# A minibinder against Pseudomonas acetolactate synthase

The target was acetolactate synthase from Pseudomonas, an enzyme of branched-chain amino acid synthesis, though this sequence may represent only one domain. The site comprised an exposed β-strand edge and the helix beside it.

Target sequence: MRYLIRAEIDADILCRLLNQFALQGHVPAEVESSRREDWLDIALRVNTLPRYRAEVIAQRMRGMVSVCSVDLHVQGAETVLSAT

Starting binder, 63 residues: PPYGPNTVYFNLTPLAEASGADIPAAYEIVRDEIRRLIAAMEDEVQRRLLERFLEYVKRMAAQ

Backbone model:
């Protein structure tokens, strides 16, 4: 399961995103952050979160300051975002 | 390539899977990884984001 997040440039954005999971007693397994010209693209991979709870967290993220969009992909781990 | 100096990846699995007595060691692993990534990060925006995240991890470890 993977969250794809676009956010404004904000030094505290990772802290705020991970705090949403901490409130539910979870920690994402992997974090990837890509800097674009005027925004950040953040990918979070979560291994053991039920789909219903994952969608609740996604909706909370969408209401956060600096978060532009959140897409939740439930079809397993995608290696495209971790290409080197 | 667009995924080089502008992209950072790090693994939080040590924390995600730790319980009980393993939690302090998991924080040390994650903290050390983030420090390494900061030292190598050329992009100032990403380095600042990592520095703030390092402080968050240290606060969580200290409770």
């Amino acid at each position: 399961m993977r969250y794809l997040i676009r956010a404004e440039i904000d030094a505290d954005i990772l802290c705020r995103l991970l705090n949403q999971f901490a409130l539910q007693g979870h920690v994402p397994a992997e974090v990837e952050s890509s800097r674009r010209e005027d925004w950040l693209d953040i990918a979070l991979r979560v291994n053991t979160l039920p789909r219903y709870r994952a969608e609740v967290i996604a909706q909370r993220m969408r209401g956060m300051v600096s978060v532009c969009s959140v897409d939740l992909h439930v079809q397993g781990a995608e290696t495209v975002l971790s290409a080197t | 390539p667009p995924y080089g100096p502008n992209t950072v990846y790090f693994n939080l699995t040590p924390l995600a899977e730790a319980s009980g007595a393993d939690i302090p060691a998991a924080y040390e692993i994650v903290r050390d990884e983030i420090r390494r990534l900061i030292a190598a990060m050329e992009d100032e925006v990403q380095r600042r984001l990592l520095e703030r995240f390092l402080e968050y991890v240290k606060r969580m470890a200290a409770q």

The binder paired its first strand with the target's edge, making backbone hydrogen bonds between target A29 and R35, and laid its third helix against target L14, C15 and L18. All structures and binding outcomes here were computed, not measured. Each candidate was made from the running best, initially the starting binder.

## The third helix and the paired strand

The first candidate, V45W with Q46L and R48F, was predicted to underperform the starting binder. W45 added contacts with target D10 and A11, and F48 settled against A11. However, position 46 lost its hydrogen bonds to target S33 and made no stable contact, while binder D43 lost its salt bridge to target R35. The two new rings may have disturbed this end of the helix, although no mutation was isolated.

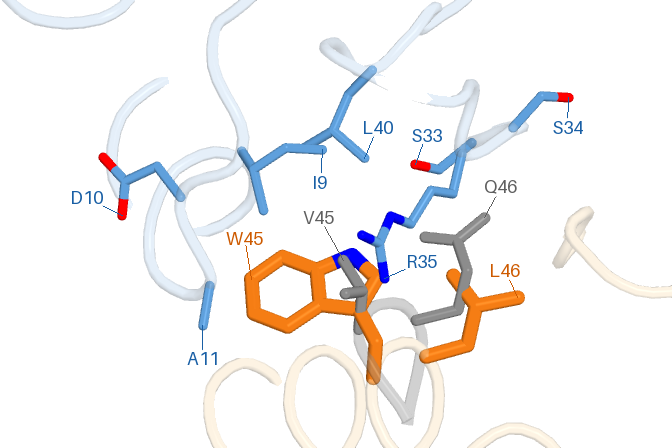
V45W and Q46L, with old side chains in gray, new ones in orange and target residues, including I9, A11, S33 and R35, in blue. Throughout, dashed lines are the polar contacts of just the one model drawn; the discussion ignores those that don't recur across predictions.

By the model's reckoning, F10R, L12R and D43L together made a far weaker binder than the running best. Binder F10 and L12 had covered target L14, V27 and V31, and binder D43 had paired with target R35. The variant could not be placed reliably, so its contacts were unknown. Putting two charges onto a hydrophobic patch was a plausible cause.

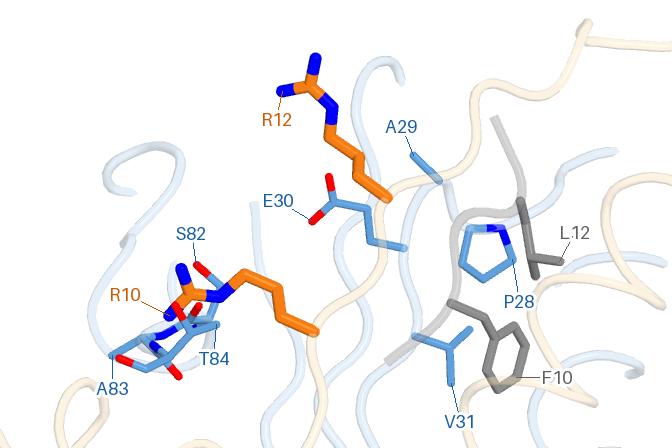
L12R and F10R, laid onto the earlier design's pose, near target P28, A29, E30 and V31.

The R48M variant was expected to bind about as well as the running best. Arginine had only grazed target A11, whereas methionine rested against it, and binder L49 picked up target A11 and L40. The added contact apparently counted for little, and R48 stayed.

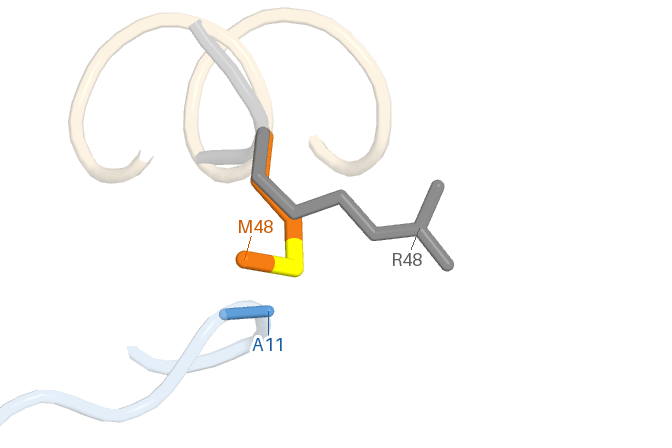
R48M beside target A11.

Q46L alone was predicted to outperform the running best. Glutamine had hydrogen-bonded to target S33. Leucine gave up those bonds but still lay against target S33 and R35, and binder L49 gained target A11. A nonpolar side chain may be cheaper to bury here than an amide. Q46L was carried forward, and the result suggested that its companions had caused the first candidate's setback.

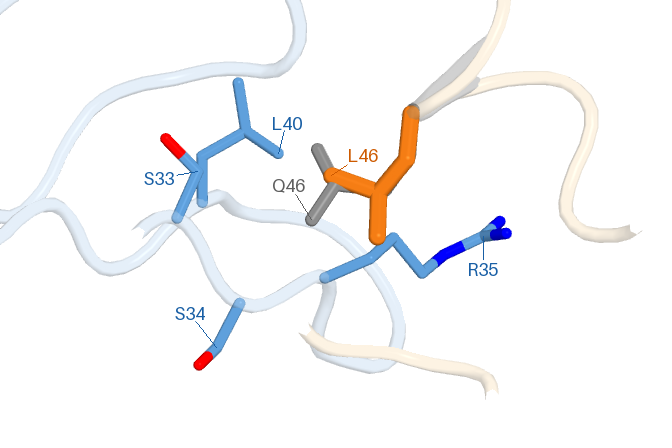
Q46L among target S33, S34, R35 and L40.

Y9V gave a stronger binder in the model and joined the running best. Tyrosine had touched and hydrogen-bonded to target E30; valine lost the bond but contacted both E30 and E32. Binder V8 also stopped packing against target S33. Valine's β-branched shape favors extended backbone, which may have steadied the paired strand enough to outweigh those losses.

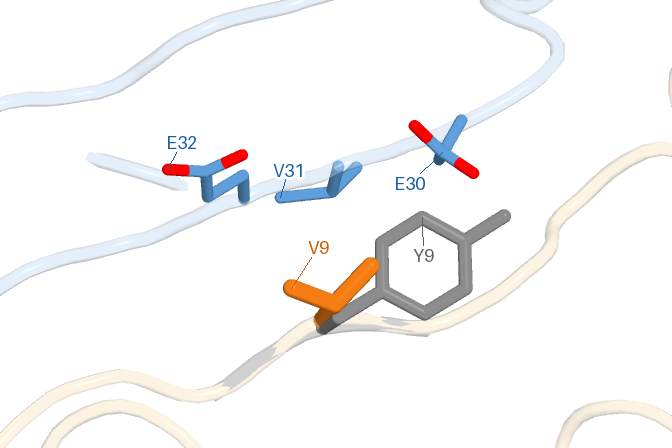
Y9V across from target E30, V31 and E32.

The L46M variant was expected to bind less tightly than the running best. Methionine met the same target residues as leucine, S33 and R35, but binder T7 lost its packing with target E32, as did binder D43 with target R35. The more flexible side chain perhaps held this corner less firmly.

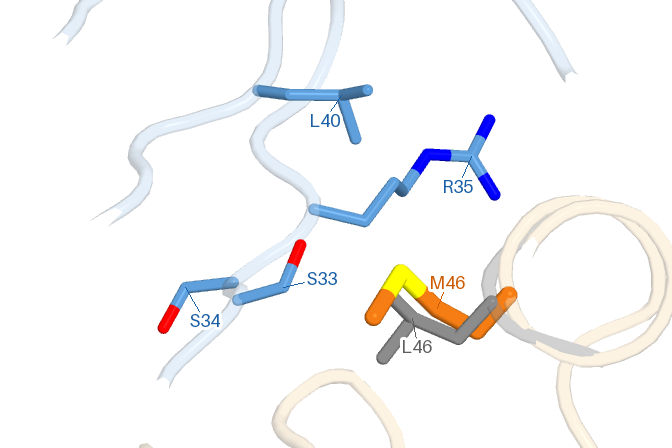
L46M near target S33, S34, R35 and L40.

The combination of T7Y, F10V and V57F outperformed the running best in the prediction, and all three were kept. Y7 lay against target S34 without threonine's hydrogen bond or its contact with target E32. V10 retained the backbone bond to target V31 but gave up phenylalanine's packing on target L14 and V31. F57 reached target L18, where valine had made no lasting contact, and binder L12 and A16 both gained target A29. Shifting bulk from strand to helix may have improved the fit, but the credit could not be divided.

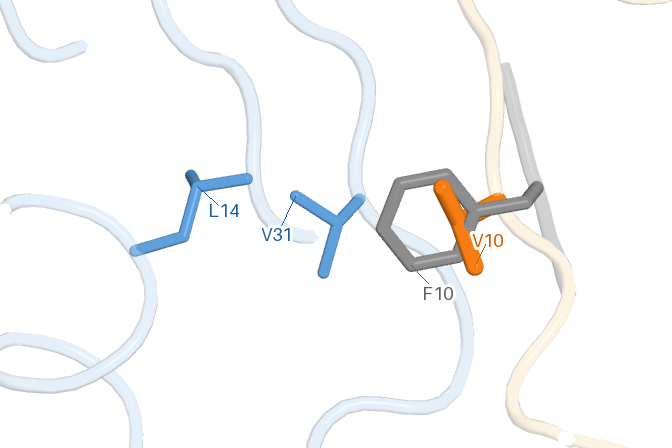
F10V beside target L14 and V31.

## The loop and first helix

By the model's reckoning, A16L was a weaker binder than the running best. Leucine touched target V27 and A29, as alanine had. Nearby, binder T13 traded its side-chain hydrogen bond to A29 for simple packing, and binder L12 lost its packing there; farther off, binder Y56 left target C15. The larger residue probably displaced its neighbors.

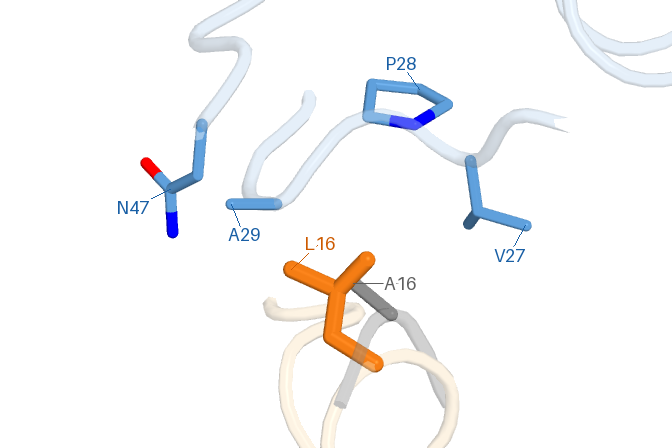
A16L near target V27, P28, A29 and N47.

L12R on its own was expected to bind far less tightly. Arginine kept the backbone bond to target A29 and the contact with V27, but lost leucine's packing against A29 and V31. Binder A16 also came away from the target. This supported the idea that the hydrophobic patch under position 12 accommodates a charge poorly.

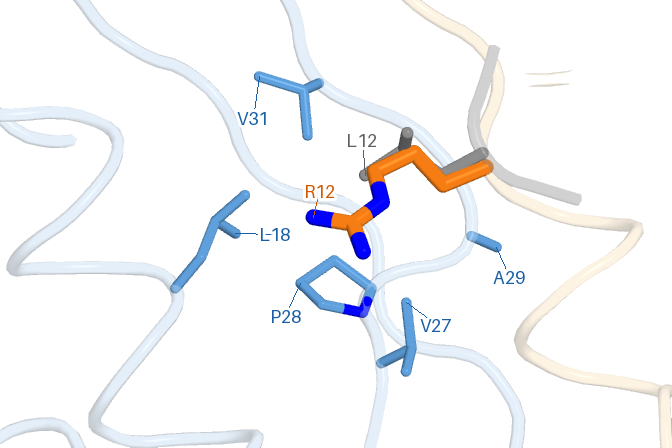
L12R with target L18, V27, A29 and V31.

Together, T13L, A16W and F57L were predicted to underperform the running best. L13 kept the backbone pairing with target A29 but had no hydroxyl for the second hydrogen bond. W16 exchanged target A29 for N47, and L57 no longer held target L18. Either crowding at position 16 or the lost contacts could have been responsible.

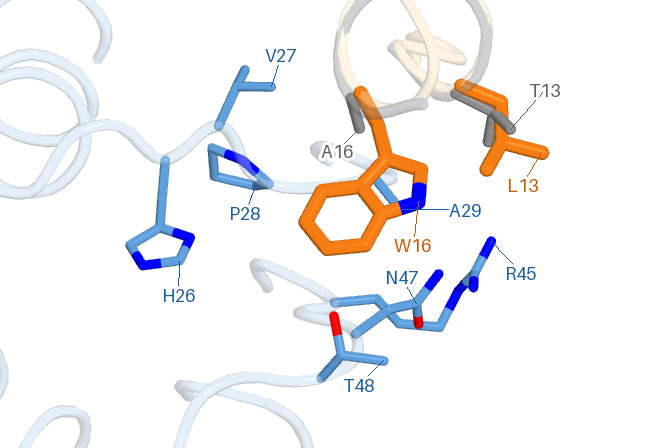
A16W and T13L near target V27, A29, R45 and N47.

The candidate carrying N11H, L12P and Y56A was modelled as a far weaker binder. H11 gained target E30, where asparagine had merely brushed A29. Proline, which has no amide hydrogen, lost the backbone bond to target A29, and binder T13 lost its own as well. A56 kept target C15 but gave up tyrosine's contacts with L18 and N19, including a hydrogen bond. Damage to both halves of the interface probably explained the size of the drop.

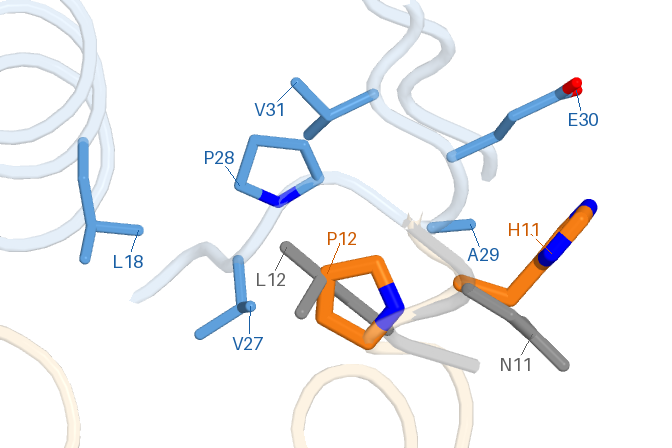
L12P and N11H along target V27, A29, E30 and V31.

## Helix contacts and the strand edge

The L49M variant was expected to bind about as well as the running best. Methionine kept target A11 and L14 and swapped L40 for I13, while binder L46 slipped off target S33. This looked like an even exchange of hydrophobic contacts, and leucine was retained.

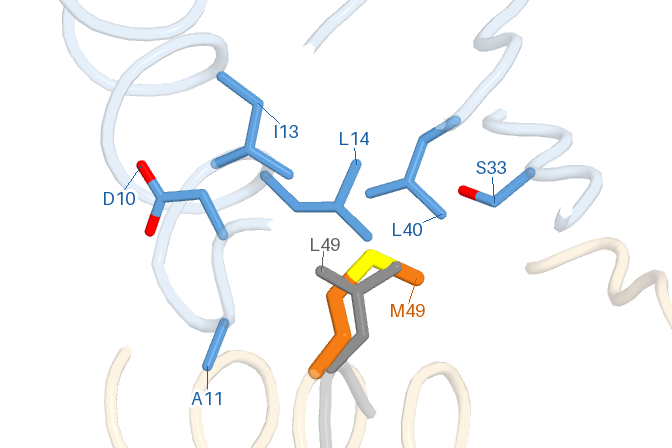
L49M among target A11, I13, L14 and L40.

A16I was predicted to fall short of the running best. Isoleucine kept target A29 but lost V27. Binder T13 again lost its side-chain hydrogen bond, and binder Y56 lost both its contact with target C15 and its bond to N19. As with leucine and tryptophan, the likely reading was that position 16 had little room to spare.

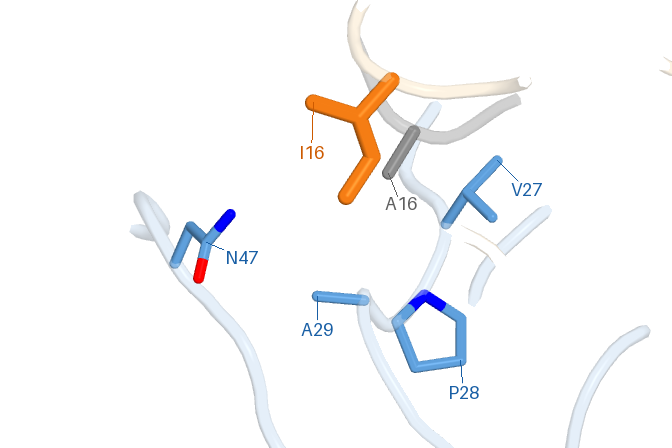
A16I near target V27, P28, A29 and N47.

By the model's reckoning, Y7F, V8A and F53W made a far weaker binder. F7 still touched target S34, and A8 still paired with target S33. W53 added target V31 to L14 and L18, while binder L12 gained target P28 and binder A16 lost A29. These contacts did not explain so large a drop, although the indole may have been too bulky.

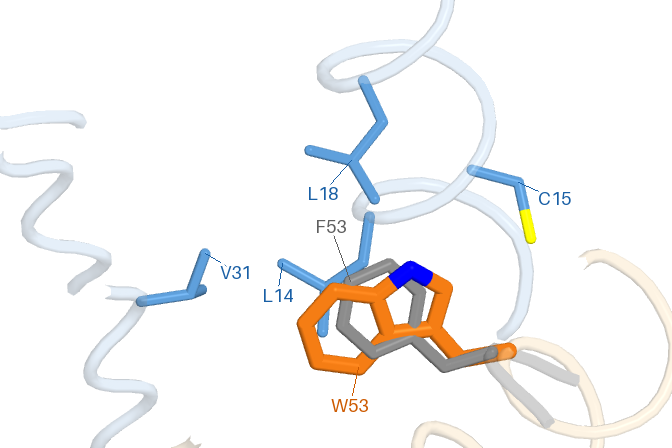
F53W against target L14, C15, L18 and V31.

T13S was expected to bind about as tightly as the running best, and was not adopted. Serine preserved the backbone pairing with target A29, but the side-chain hydrogen bond disappeared, along with binder A16's contact there. That bond seemed dispensable, so its loss alone was unlikely to explain the results at position 16.

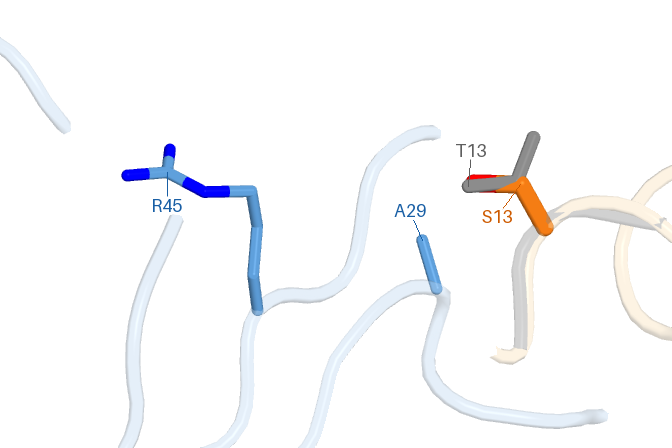
T13S beside target A29 and R45.

F53Y was predicted to underperform the running best by a wide margin. Tyrosine contacted target L14 and L18 just as phenylalanine had, so the contacts offered no explanation. The added hydroxyl may have been buried without a partner, or may simply have overfilled a snug hydrophobic site.

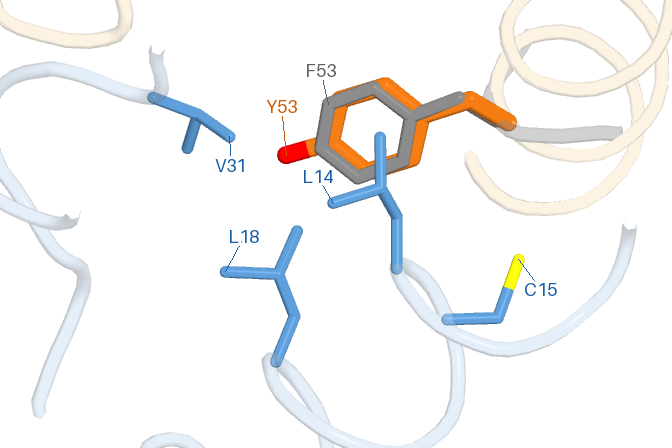
F53Y against target L14, C15, L18 and V31.

L12I, D43E and F53W together were modelled as a far weaker binder. I12 kept its backbone bond but shifted from target V27 to P28, and E43 preserved the salt bridge to target R35. W53 again reached target V31, while binder Y56 lost target L18. Every candidate that enlarged F53 had fallen sharply, which made tryptophan the main suspect, though it was never tested alone.

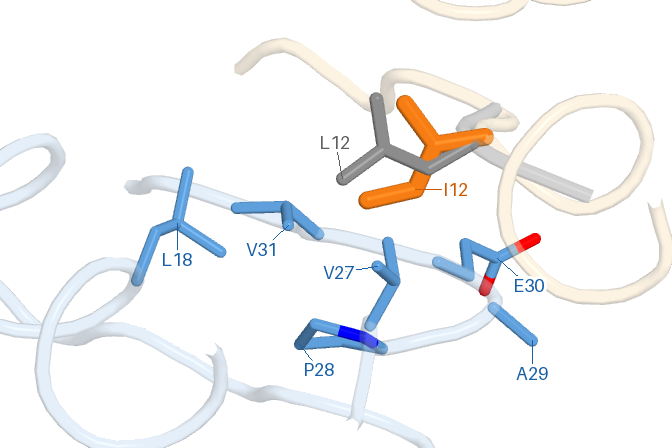
L12I with target V27, P28, A29 and V31.

The variant with N6Y, V8Q and F57V was expected to bind less tightly than the running best. Y6 and Q8 kept their backbone bonds, Y6 adding packing on target R35 and Q8 adding packing and a hydrogen bond at target S33. However, V57 lost target L18, and binder Y7, A16 and L46 lost target S34, A29 and S33, respectively. The new strand contacts apparently did not compensate.

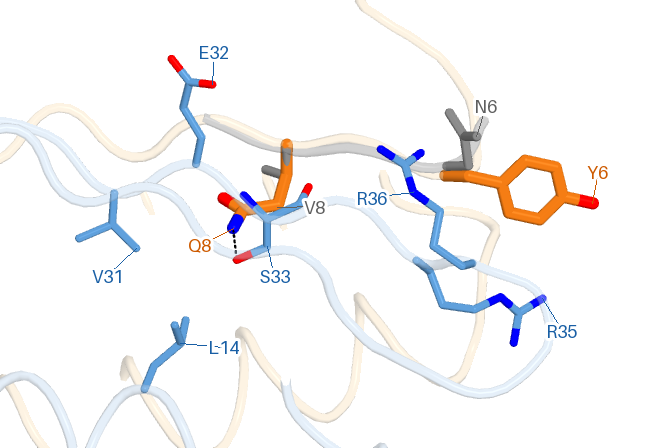
V8Q and N6Y along target V31, E32, S33 and R35.

## The whole interface

The best design overall carried T7Y, Y9V, F10V, Q46L and V57F. It was predicted to bind far better than the start, with a confidently modelled interface.

Final sequence: PPYGPNYVVVNLTPLAEASGADIPAAYEIVRDEIRRLIAAMEDEVLRRLLERFLEYFKRMAAQ

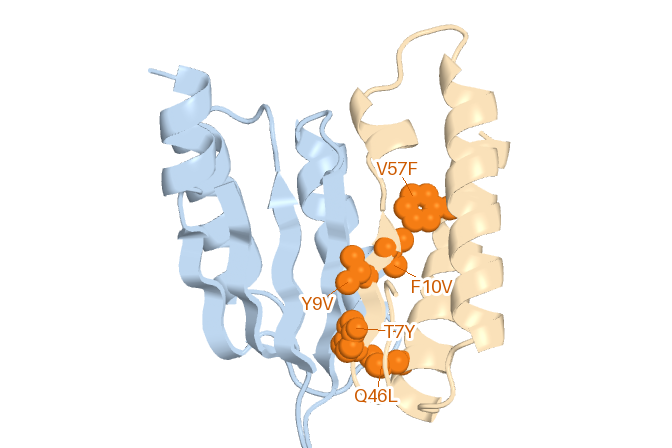
The final complex, with the target in pale blue, the binder in pale orange and side chains that differ from the start as orange spheres.

The predictions favored a binder that paired with the target's strand edge through the backbone of positions 6, 8, 10, 12 and 13. Along that stretch they preferred valine to tyrosine at 9, leucine at 12 over target V27, A29 and V31, and a small alanine at 16.

On the binder's third helix, they favored leucine at 46 against target S33 and R35, and phenylalanine at 53 against target L14 and L18. Binder Y56 and F57 extended that aromatic cover, although F57's benefit appeared only together with Y7 and V10. Binder D43 and R52 formed salt bridges to target R35 and D12, neither tested in isolation. Methionine at 48 or 49 and serine at 13 were tolerated without gain.

The predictions argued against arginine at binder position 12, and probably proline too, against bulk at 16, and against anything larger or more polar than phenylalanine at 53. Overall, they favored intact backbone pairing and closely fitted nonpolar side chains over extra bulk or extra side-chain hydrogen bonds.